A lysine sitting in a loop between two methionines is the most distinctive residue of this site. It belongs to our target, a lipoyl-binding domain-containing protein from Bacteroidales.

Here is the target's sequence: MIHPKLDDKNVTAFIPGTIIDVKVKPGQEVKQGDVMVILDAMKMYNRLIAPSSGKVKEVNVKPGDRVSKGFLIVSIE

And here is the starting design, a minibinder of 68 residues: DNVILAAHFKDGILLALFIDKDGNLWLQYGNVEMRISKKAAPRMREHVSRLKNGEIPPEEMVRYLDAQ

In silico complex, binder last:
């Protein structure tokens, strides 16, 4: 497992996997800790949470998408 | 949610075990939350405790997480 990087705006795929669910939309306000995306990787569902409070800027995935490591999934402004 | 144990890596990344409102055990590792099975829970608690107490180095904890 890759050690996550401290980044309070950009949520990237920390490993390759499949997007199961997307719980946020562009323009949506989120609080630090809110679940934004479910990623199926390592035989489990991983909850990707908001690293900071703010407004969602981009959502670059939809359920069913396969993403590679480092892909920008969601950004917060 | 109830935090059981927490530690920070030197770069500020949080590692925390918590139980959600439904009684499920989770490990937060930065901005990633991973479900921890009942089978894995005792060993995961032990490793997080050892990291918090300085009994294992961060590199050993990362290797343990990679093996899961």
């Amino acid at each position: 497992m890759i050690h996550p990087k401290l980044d309070d705006k950009n949520v990237t795929a920390f490993i390759p996997g499949t997007i199961i669910d997307v719980k946020v939309k562009p323009g949506q306000e989120v609080k630090q800790g809110d679940v934004m995306v479910i990623l199926d990787a390592m035989k489990m569902y991983n909850r990707l949470i908001a690293p900071s409070s703010g407004k969602v800027k981009e959502v670059n995935v939809k359920p069913g998408d396969r993403v590679s490591k480092g892909f920008l999934i969601v950004s917060i402004e | 949610d109830n935090v059981i144990l927490a530690a920070h890596f030197k770069d500020g990344i949080l590692l925390a075990l918590f139980i959600d409102k439904d009684g499920n055990l989770w490990l937060q590792y930065g901005n990633v939350e991973m479900r921890i099975s009942k089978k894995a829970a005792p060993r995961m608690r032990e490793h997080v405790s050892r990291l918090k107490n300085g009994e294992i180095p961060p590199e050993e904890m990362v290797r343990y997480l990679d093996a899961q």

Every structure and binding effect I describe was predicted by computer, and none was measured at the bench. Each mutant was built on the running best and compared with it, beginning with the starting design.

## Mutant 1: I56N

What I56N produced was weaker predicted binding. The edit replaced a hydrophobic side chain in a binder loop with a polar amide. Neither the start nor the mutant could be placed reliably on the target, so I have no contacts to explain the loss. Ile56 stayed.

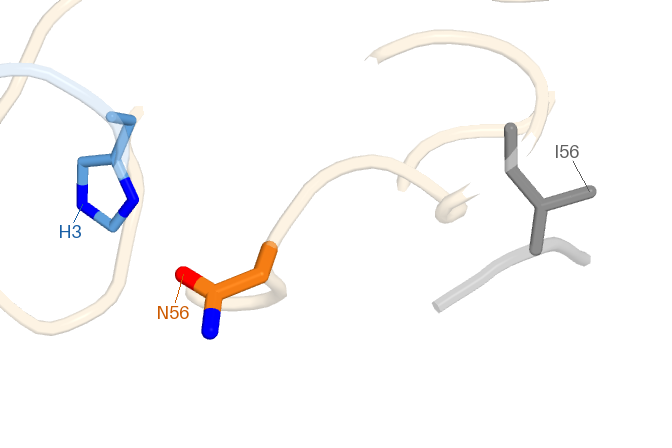
I56N near target His3, with the old binder laid onto the new pose, the old side chain in gray, the new one in orange and the target residue in blue. Here and below, any dashes link polar atoms that lie close in one sampled model; the text goes by what most predictions agree on, which may be fewer bonds.

## Mutant 2: Y29F

By the model's reckoning, Y29F was about as good a binder as the running best. This position lay in the binder's third strand, and the edit removed a hydroxyl while keeping the ring. The binding arrangement remained uncertain, but the hydroxyl seemed dispensable. The edit was not kept.

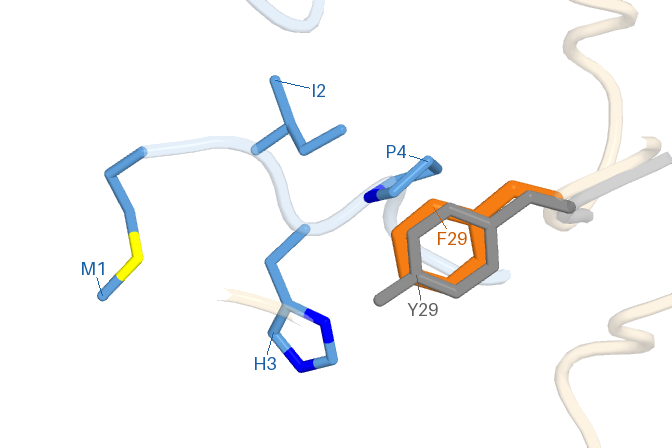
Y29F, with target Met1, Ile2, His3 and Pro4.

## Mutant 3: Y29I

My guess from the prediction was that Y29I weakened binding. Isoleucine branches close to the backbone and generally suits a strand, yet it fared worse than the tyrosine. With no trustworthy placement for either design, I cannot tell you why. Tyr29 remained.

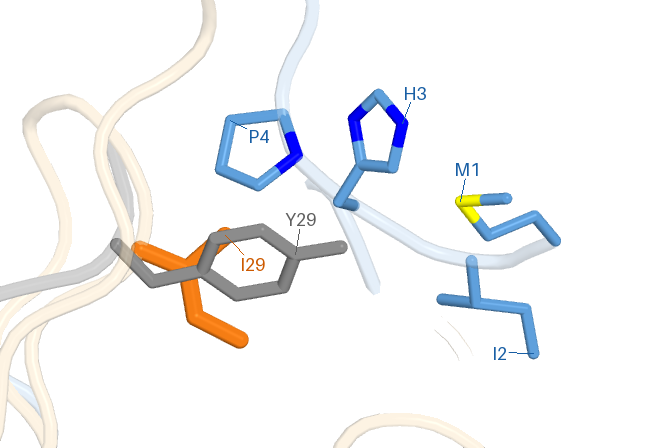
Y29I, shown with target residues Met1 through Pro4.

## Mutant 4: Y29Q

After Y29Q, the binder was predicted to hold the target more loosely than the running best did. A flexible amide replaced the ring, and again no dependable complex emerged to explain the result. The starting design was still the running best.

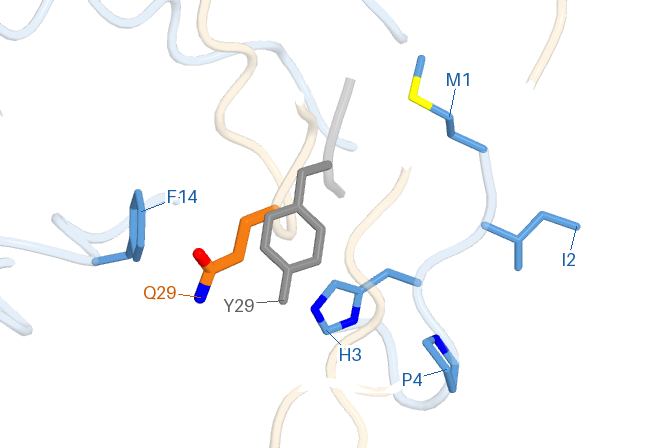
Y29Q, with target Met1 through Pro4 and Phe14.

## Mutant 5: Y29K/A41P

What Y29K/A41P produced was far tighter predicted binding, and the binder now took up a definite position. Its Lys29 lay against target Phe14, while Pro41, in a binder loop, rested on target Met44.

Lysine has a hydrocarbon stem that can lie along an aromatic ring, and proline stiffens a loop while offering a nonpolar surface to methionine. Either could have helped, and this mutant alone could not separate them. Both were carried forward.

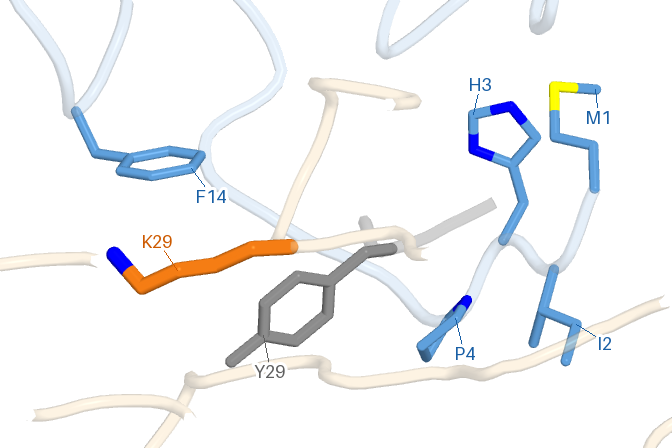
The Y29K edit, with target Met1 through Pro4 and Phe14.

## Mutant 6: D66E

The model judged D66E a far weaker binder than the running best. Asp66, in the binder's second helix, had only grazed target Phe14 and Lys69. Glutamate kept the charge and added a single methylene, yet the complex became uncertain. Such light contacts did not explain so large a loss, and Asp66 was retained.

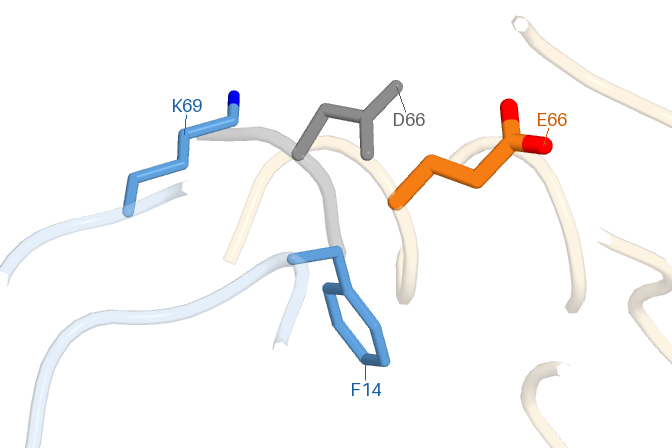
D66E laid onto the earlier design's pose, with target Phe14 and Lys69.

## Mutant 7: M44L/L65Y

My reading of the prediction was that M44L/L65Y greatly weakened binding. The binder's own Met44, in its first helix, had nestled against target Met42 and Met44. Its Leu65, in the second helix, had touched target Phe14 and Met42. The mutant had no reliable placement. A branched leucine or a bulkier tyrosine may have fitted this hydrophobic patch poorly, but I cannot blame either alone. Both were dropped.

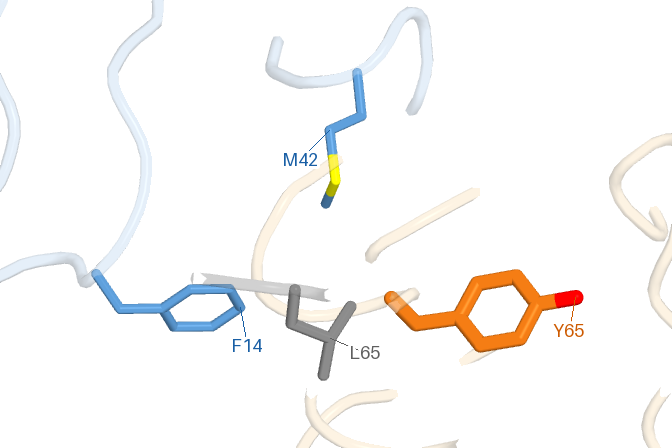
L65Y, with the mutant laid onto the earlier design's pose beside target Phe14 and Met42.

## Mutant 8: K10V

After K10V, the modelled binder held on more tightly than the running best. Neither lysine nor valine at this position, in the binder's first strand, made lasting contact with the target. Valine favors strands, so it may have acted by steadying the fold.

Elsewhere, binder Arg35 gained a hydrogen bond between its backbone and that of target Tyr45. Binder Lys29, Val32 and Met34 lost their packing against target Phe14, Asn46 and Met42, respectively. This mutant became the running best.

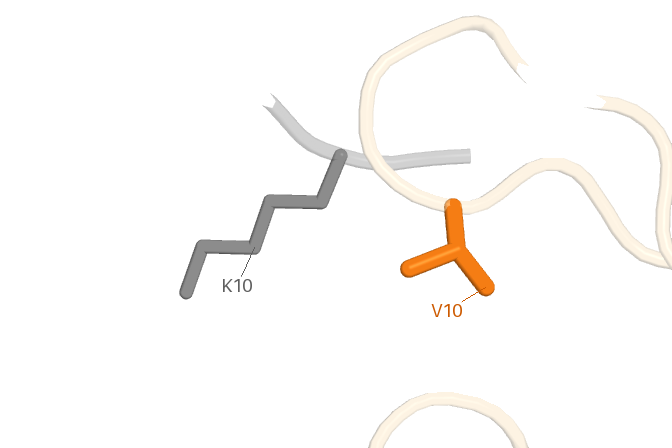
K10V, with no target residue close enough to be drawn.

## Mutant 9: M34I

What M34I gave was much weaker computed binding. Met34, in the binder's fourth strand, had lain against target Phe14 and Asn46. Isoleucine kept those partners and added target Met44, so lost contact was not the explanation. Perhaps the flexible methionine followed this surface better than a stiff, branched side chain could. Met34 stayed.

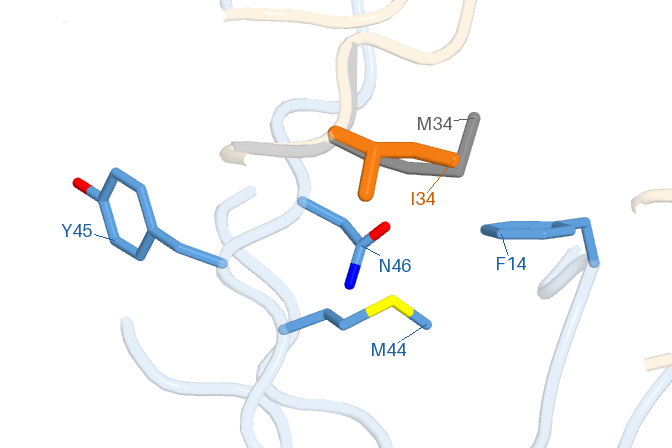
M34I, with target Phe14, Met44, Tyr45 and Asn46.

## Mutant 10: K29Y

By the model's estimate, K29Y bound about as well as the running best. Neither side chain kept up a contact with the target. Notice that this edit undid half of Y29K/A41P at no evident cost. That pointed to Pro41 as the likelier source of the earlier gain, although Val10 had since changed the background. The running best kept Lys29.

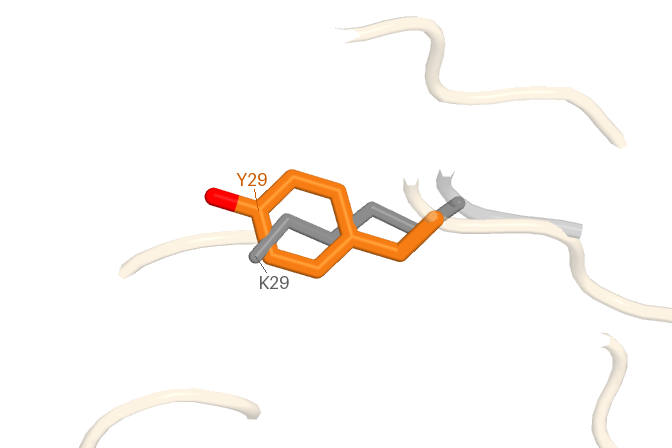
K29Y, with no target residue near enough to appear.

## Mutant 11: N31E

My guess, going by the model, was that N31E sharply weakened binding. Asn31, in a binder loop, had hydrogen-bonded to the backbone of target Ile49 through both its own backbone and its side chain. Glutamate preserved the backbone pairing and the packing against target Ile49 and Pro51, but lost the side-chain bond. An amide can donate a hydrogen bond and a charged carboxylate cannot, which plausibly made the difference. Asn31 was kept.

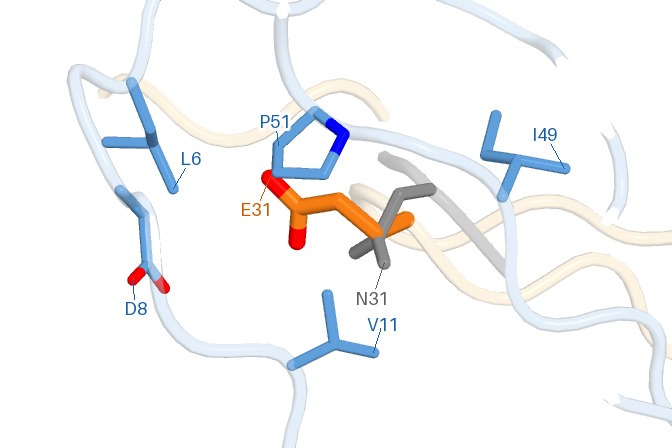
N31E, with target Leu6, Asp8, Val11, Ile49 and Pro51.

## Mutant 12: R35M

After R35M, the predicted grip was far looser than that of the running best. Arg35, in the binder's fourth strand, had paired its backbone with target Tyr45, whereas the mutant found no dependable position. Methionine has the same backbone groups, so that bond alone did not explain the loss. Arginine's charge or reach may have mattered, and it remained in place.

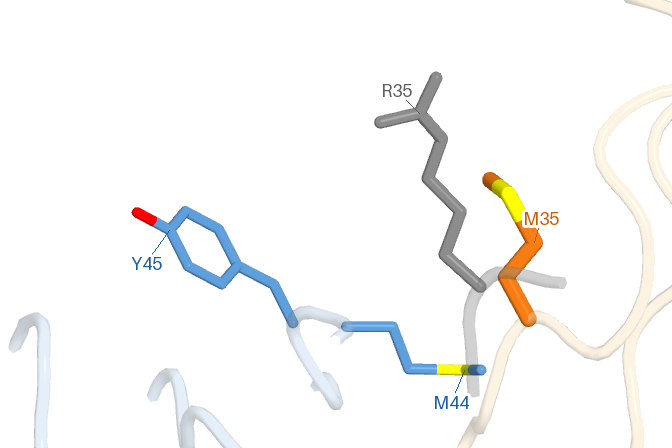
R35M, with target Met44 and Tyr45.

## Mutant 13: D66W

What D66W brought was far weaker predicted binding. By now the backbone of binder Asp66 was hydrogen-bonded to target Lys69, and with tryptophan the whole placement became doubtful. Since glutamate had also fared badly, lost charge could not be the full story at this position. I suspect that aspartate's short side chain suited the end of the helix. The edit was discarded.

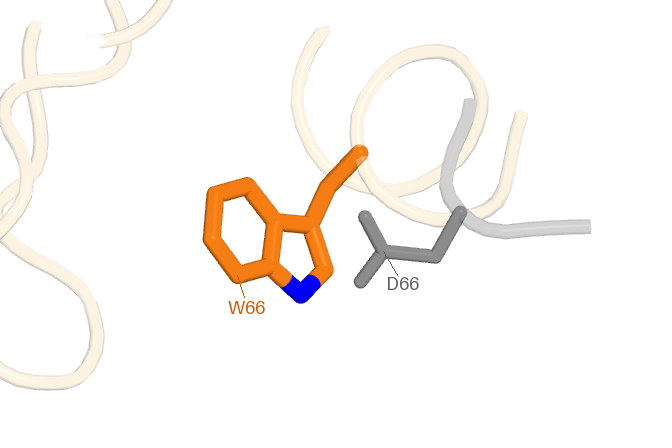
D66W laid onto the earlier design's pose, with no target residue close enough to be drawn.

## Mutant 14: E33M

In the model's assessment, E33M was a much weaker binder than the running best. Glu33, in the binder's fourth strand, had formed a salt bridge with target Arg47, paired with its backbone, and leaned on both it and target Ile49. Methionine retained only the backbone bond and the Ile49 contact, so losing the charge pair was a likely cause.

The neighbors shifted too. Binder Val32 and Met34 gained packing, Asn31 and Ala40 lost some, and Arg35 lost its backbone bond to target Tyr45. Glu33 stayed.

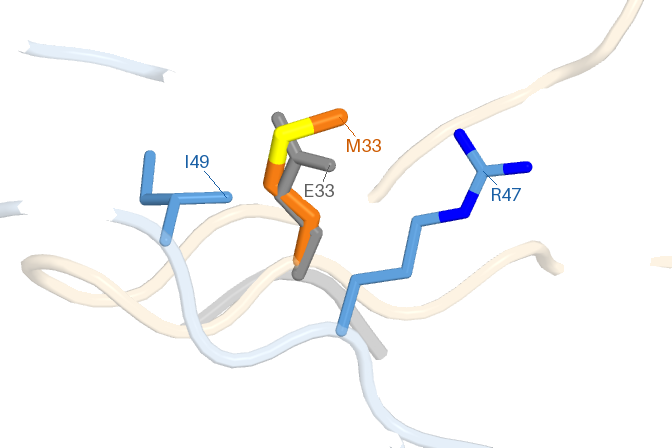
E33M, with target Arg47 and Ile49.

## Mutant 15: W26Q

I took the prediction to mean that W26Q severely weakened binding. Trp26, in the binder's third strand, had pressed against target Arg47, which glutamine hardly reached. A broad aromatic ring is a good partner for arginine, and a small amide probably could not replace it.

Binder Asn31, Glu33 and Met34 also came away from target Pro51, Ile49 and Phe14, respectively, although Val32 and Met34 picked up other contacts. The edit was set aside.

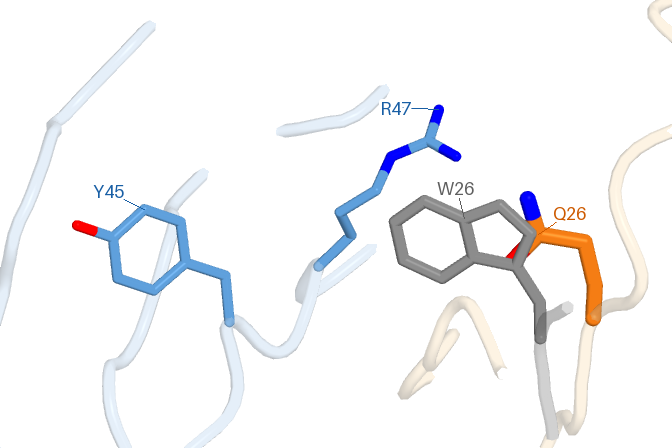
W26Q, with target Tyr45 and Arg47.

## Mutant 16: K39D

After K39D, the binder was expected to hold the target more tightly than the running best did. Both side chains at this binder loop position merely brushed target Lys43, the lysine I began with. Reversing the charge may have turned repulsion into attraction, which can act without a direct salt bridge. Binder Arg35 also gained packing against target Tyr45. Asp39 was carried forward.

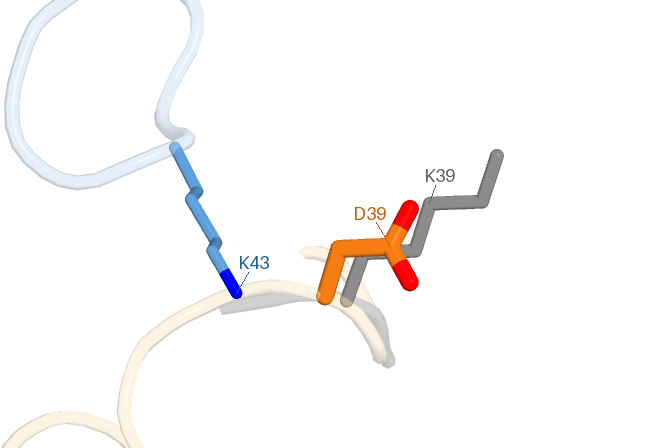
K39D, with target Lys43.

## Mutant 17: W26R/M34I

What W26R/M34I produced was a steep fall in predicted binding. Binder Trp26 had been resting on target Tyr45 and Arg47, and binder Met34 on target Phe14 and Met44. Afterward, no convincing complex remained. The new arginine may have repelled target Arg47, but M34I had already been costly alone, so the share due to W26R was unknown. Neither edit was kept.

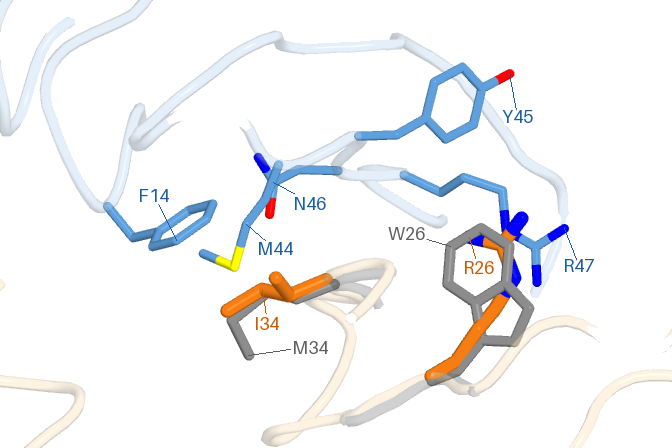
W26R/M34I laid onto the earlier design's pose, with target Phe14 and Met44 through Arg47.

## Mutant 18: N31W/Q68V

By the model's reckoning, N31W/Q68V was a weaker binder than the running best. Binder Trp31 kept the backbone pairing with target Ile49 and the packing on Ile49 and Pro51, and also reached target Leu6 and Gln32. At the binder's tail, Val68 kept target Met42 and added Phe14.

However, the side-chain hydrogen bond to target Ile49 disappeared, and binder Met34 lost touch with target Met44. The missing bond echoed N31E, though I cannot assign this outcome to one edit. Both were left behind.

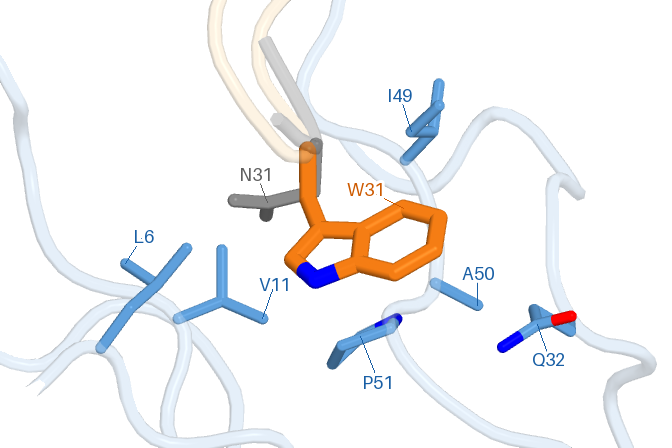
The N31W edit, with target Leu6, Val11, Gln32, Ile49, Ala50 and Pro51.

## Mutant 19: E33D

My conclusion from the model was that E33D greatly weakened binding. Binder Asp33 kept the salt bridge and backbone bond with target Arg47, along with the packing against Arg47 and Ile49, so the contacts did not account for the result. Possibly the shorter side chain made the same interactions with poorer geometry. Glu33 was retained.

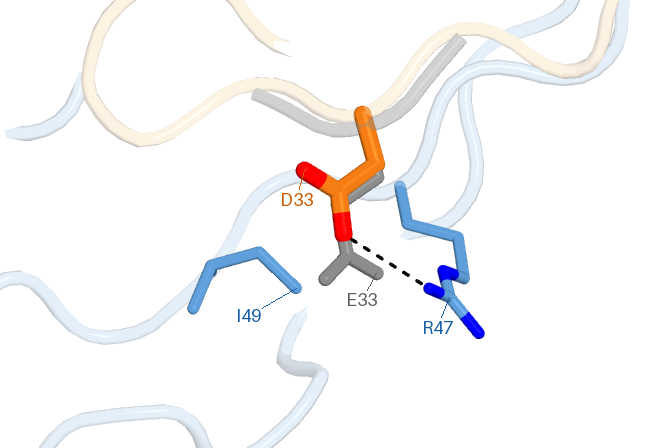
E33D, with target Arg47 and Ile49.

## What this target wants

The best design overall was mutant 16, which carried K10V/Y29K/K39D/A41P and was predicted to bind far better than the start, with a well-defined interface.

Here is its sequence: DNVILAAHFVDGILLALFIDKDGNLWLQKGNVEMRISKDAPPRMREHVSRLKNGEIPPEEMVRYLDAQ

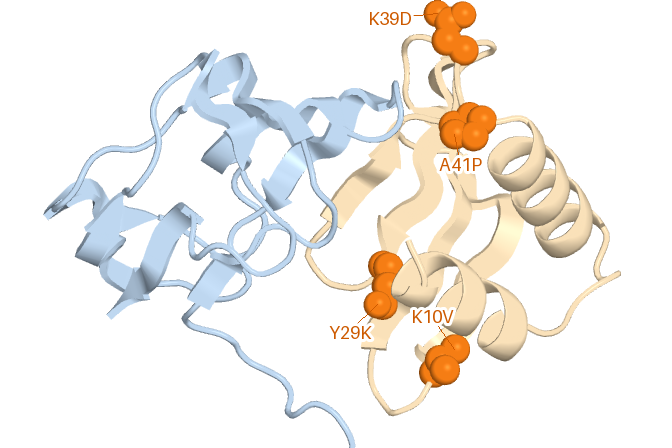
The whole final complex, with the target in pale blue, the binder in pale orange and the side chains that differ from the start as orange spheres.

So what should you take away? The predictions favored a binder that paired with the target's strand, joining the backbones of binder Asn31, Glu33 and Arg35 to target Ile49, Arg47 and Tyr45. Side chains mattered along that edge as well: a small amide at 31, an acid with glutamate's reach at 33, and arginine at 35, with the broad ring of binder Trp26 against target Tyr45 and Arg47.

Beside that strand, the favored design covered target Phe14, Met42 and Met44 with mostly nonpolar side chains, including binder Val32, Ala40, Pro41 and the flexible Met34 and Met44. The predictions also preferred aspartate at binder position 39, near target Lys43, and at 66, near target Lys69. Away from the interface they favored valine at 10, while lysine and tyrosine served about equally at 29.

They argued against branching at binder position 34, against removing or shortening the acid at 33, against giving up the amide at 31 or the ring at 26, and against enlarging Asp66. Even edits that looked conservative were costly in the model, and touching more of the target did not guarantee tighter predicted binding.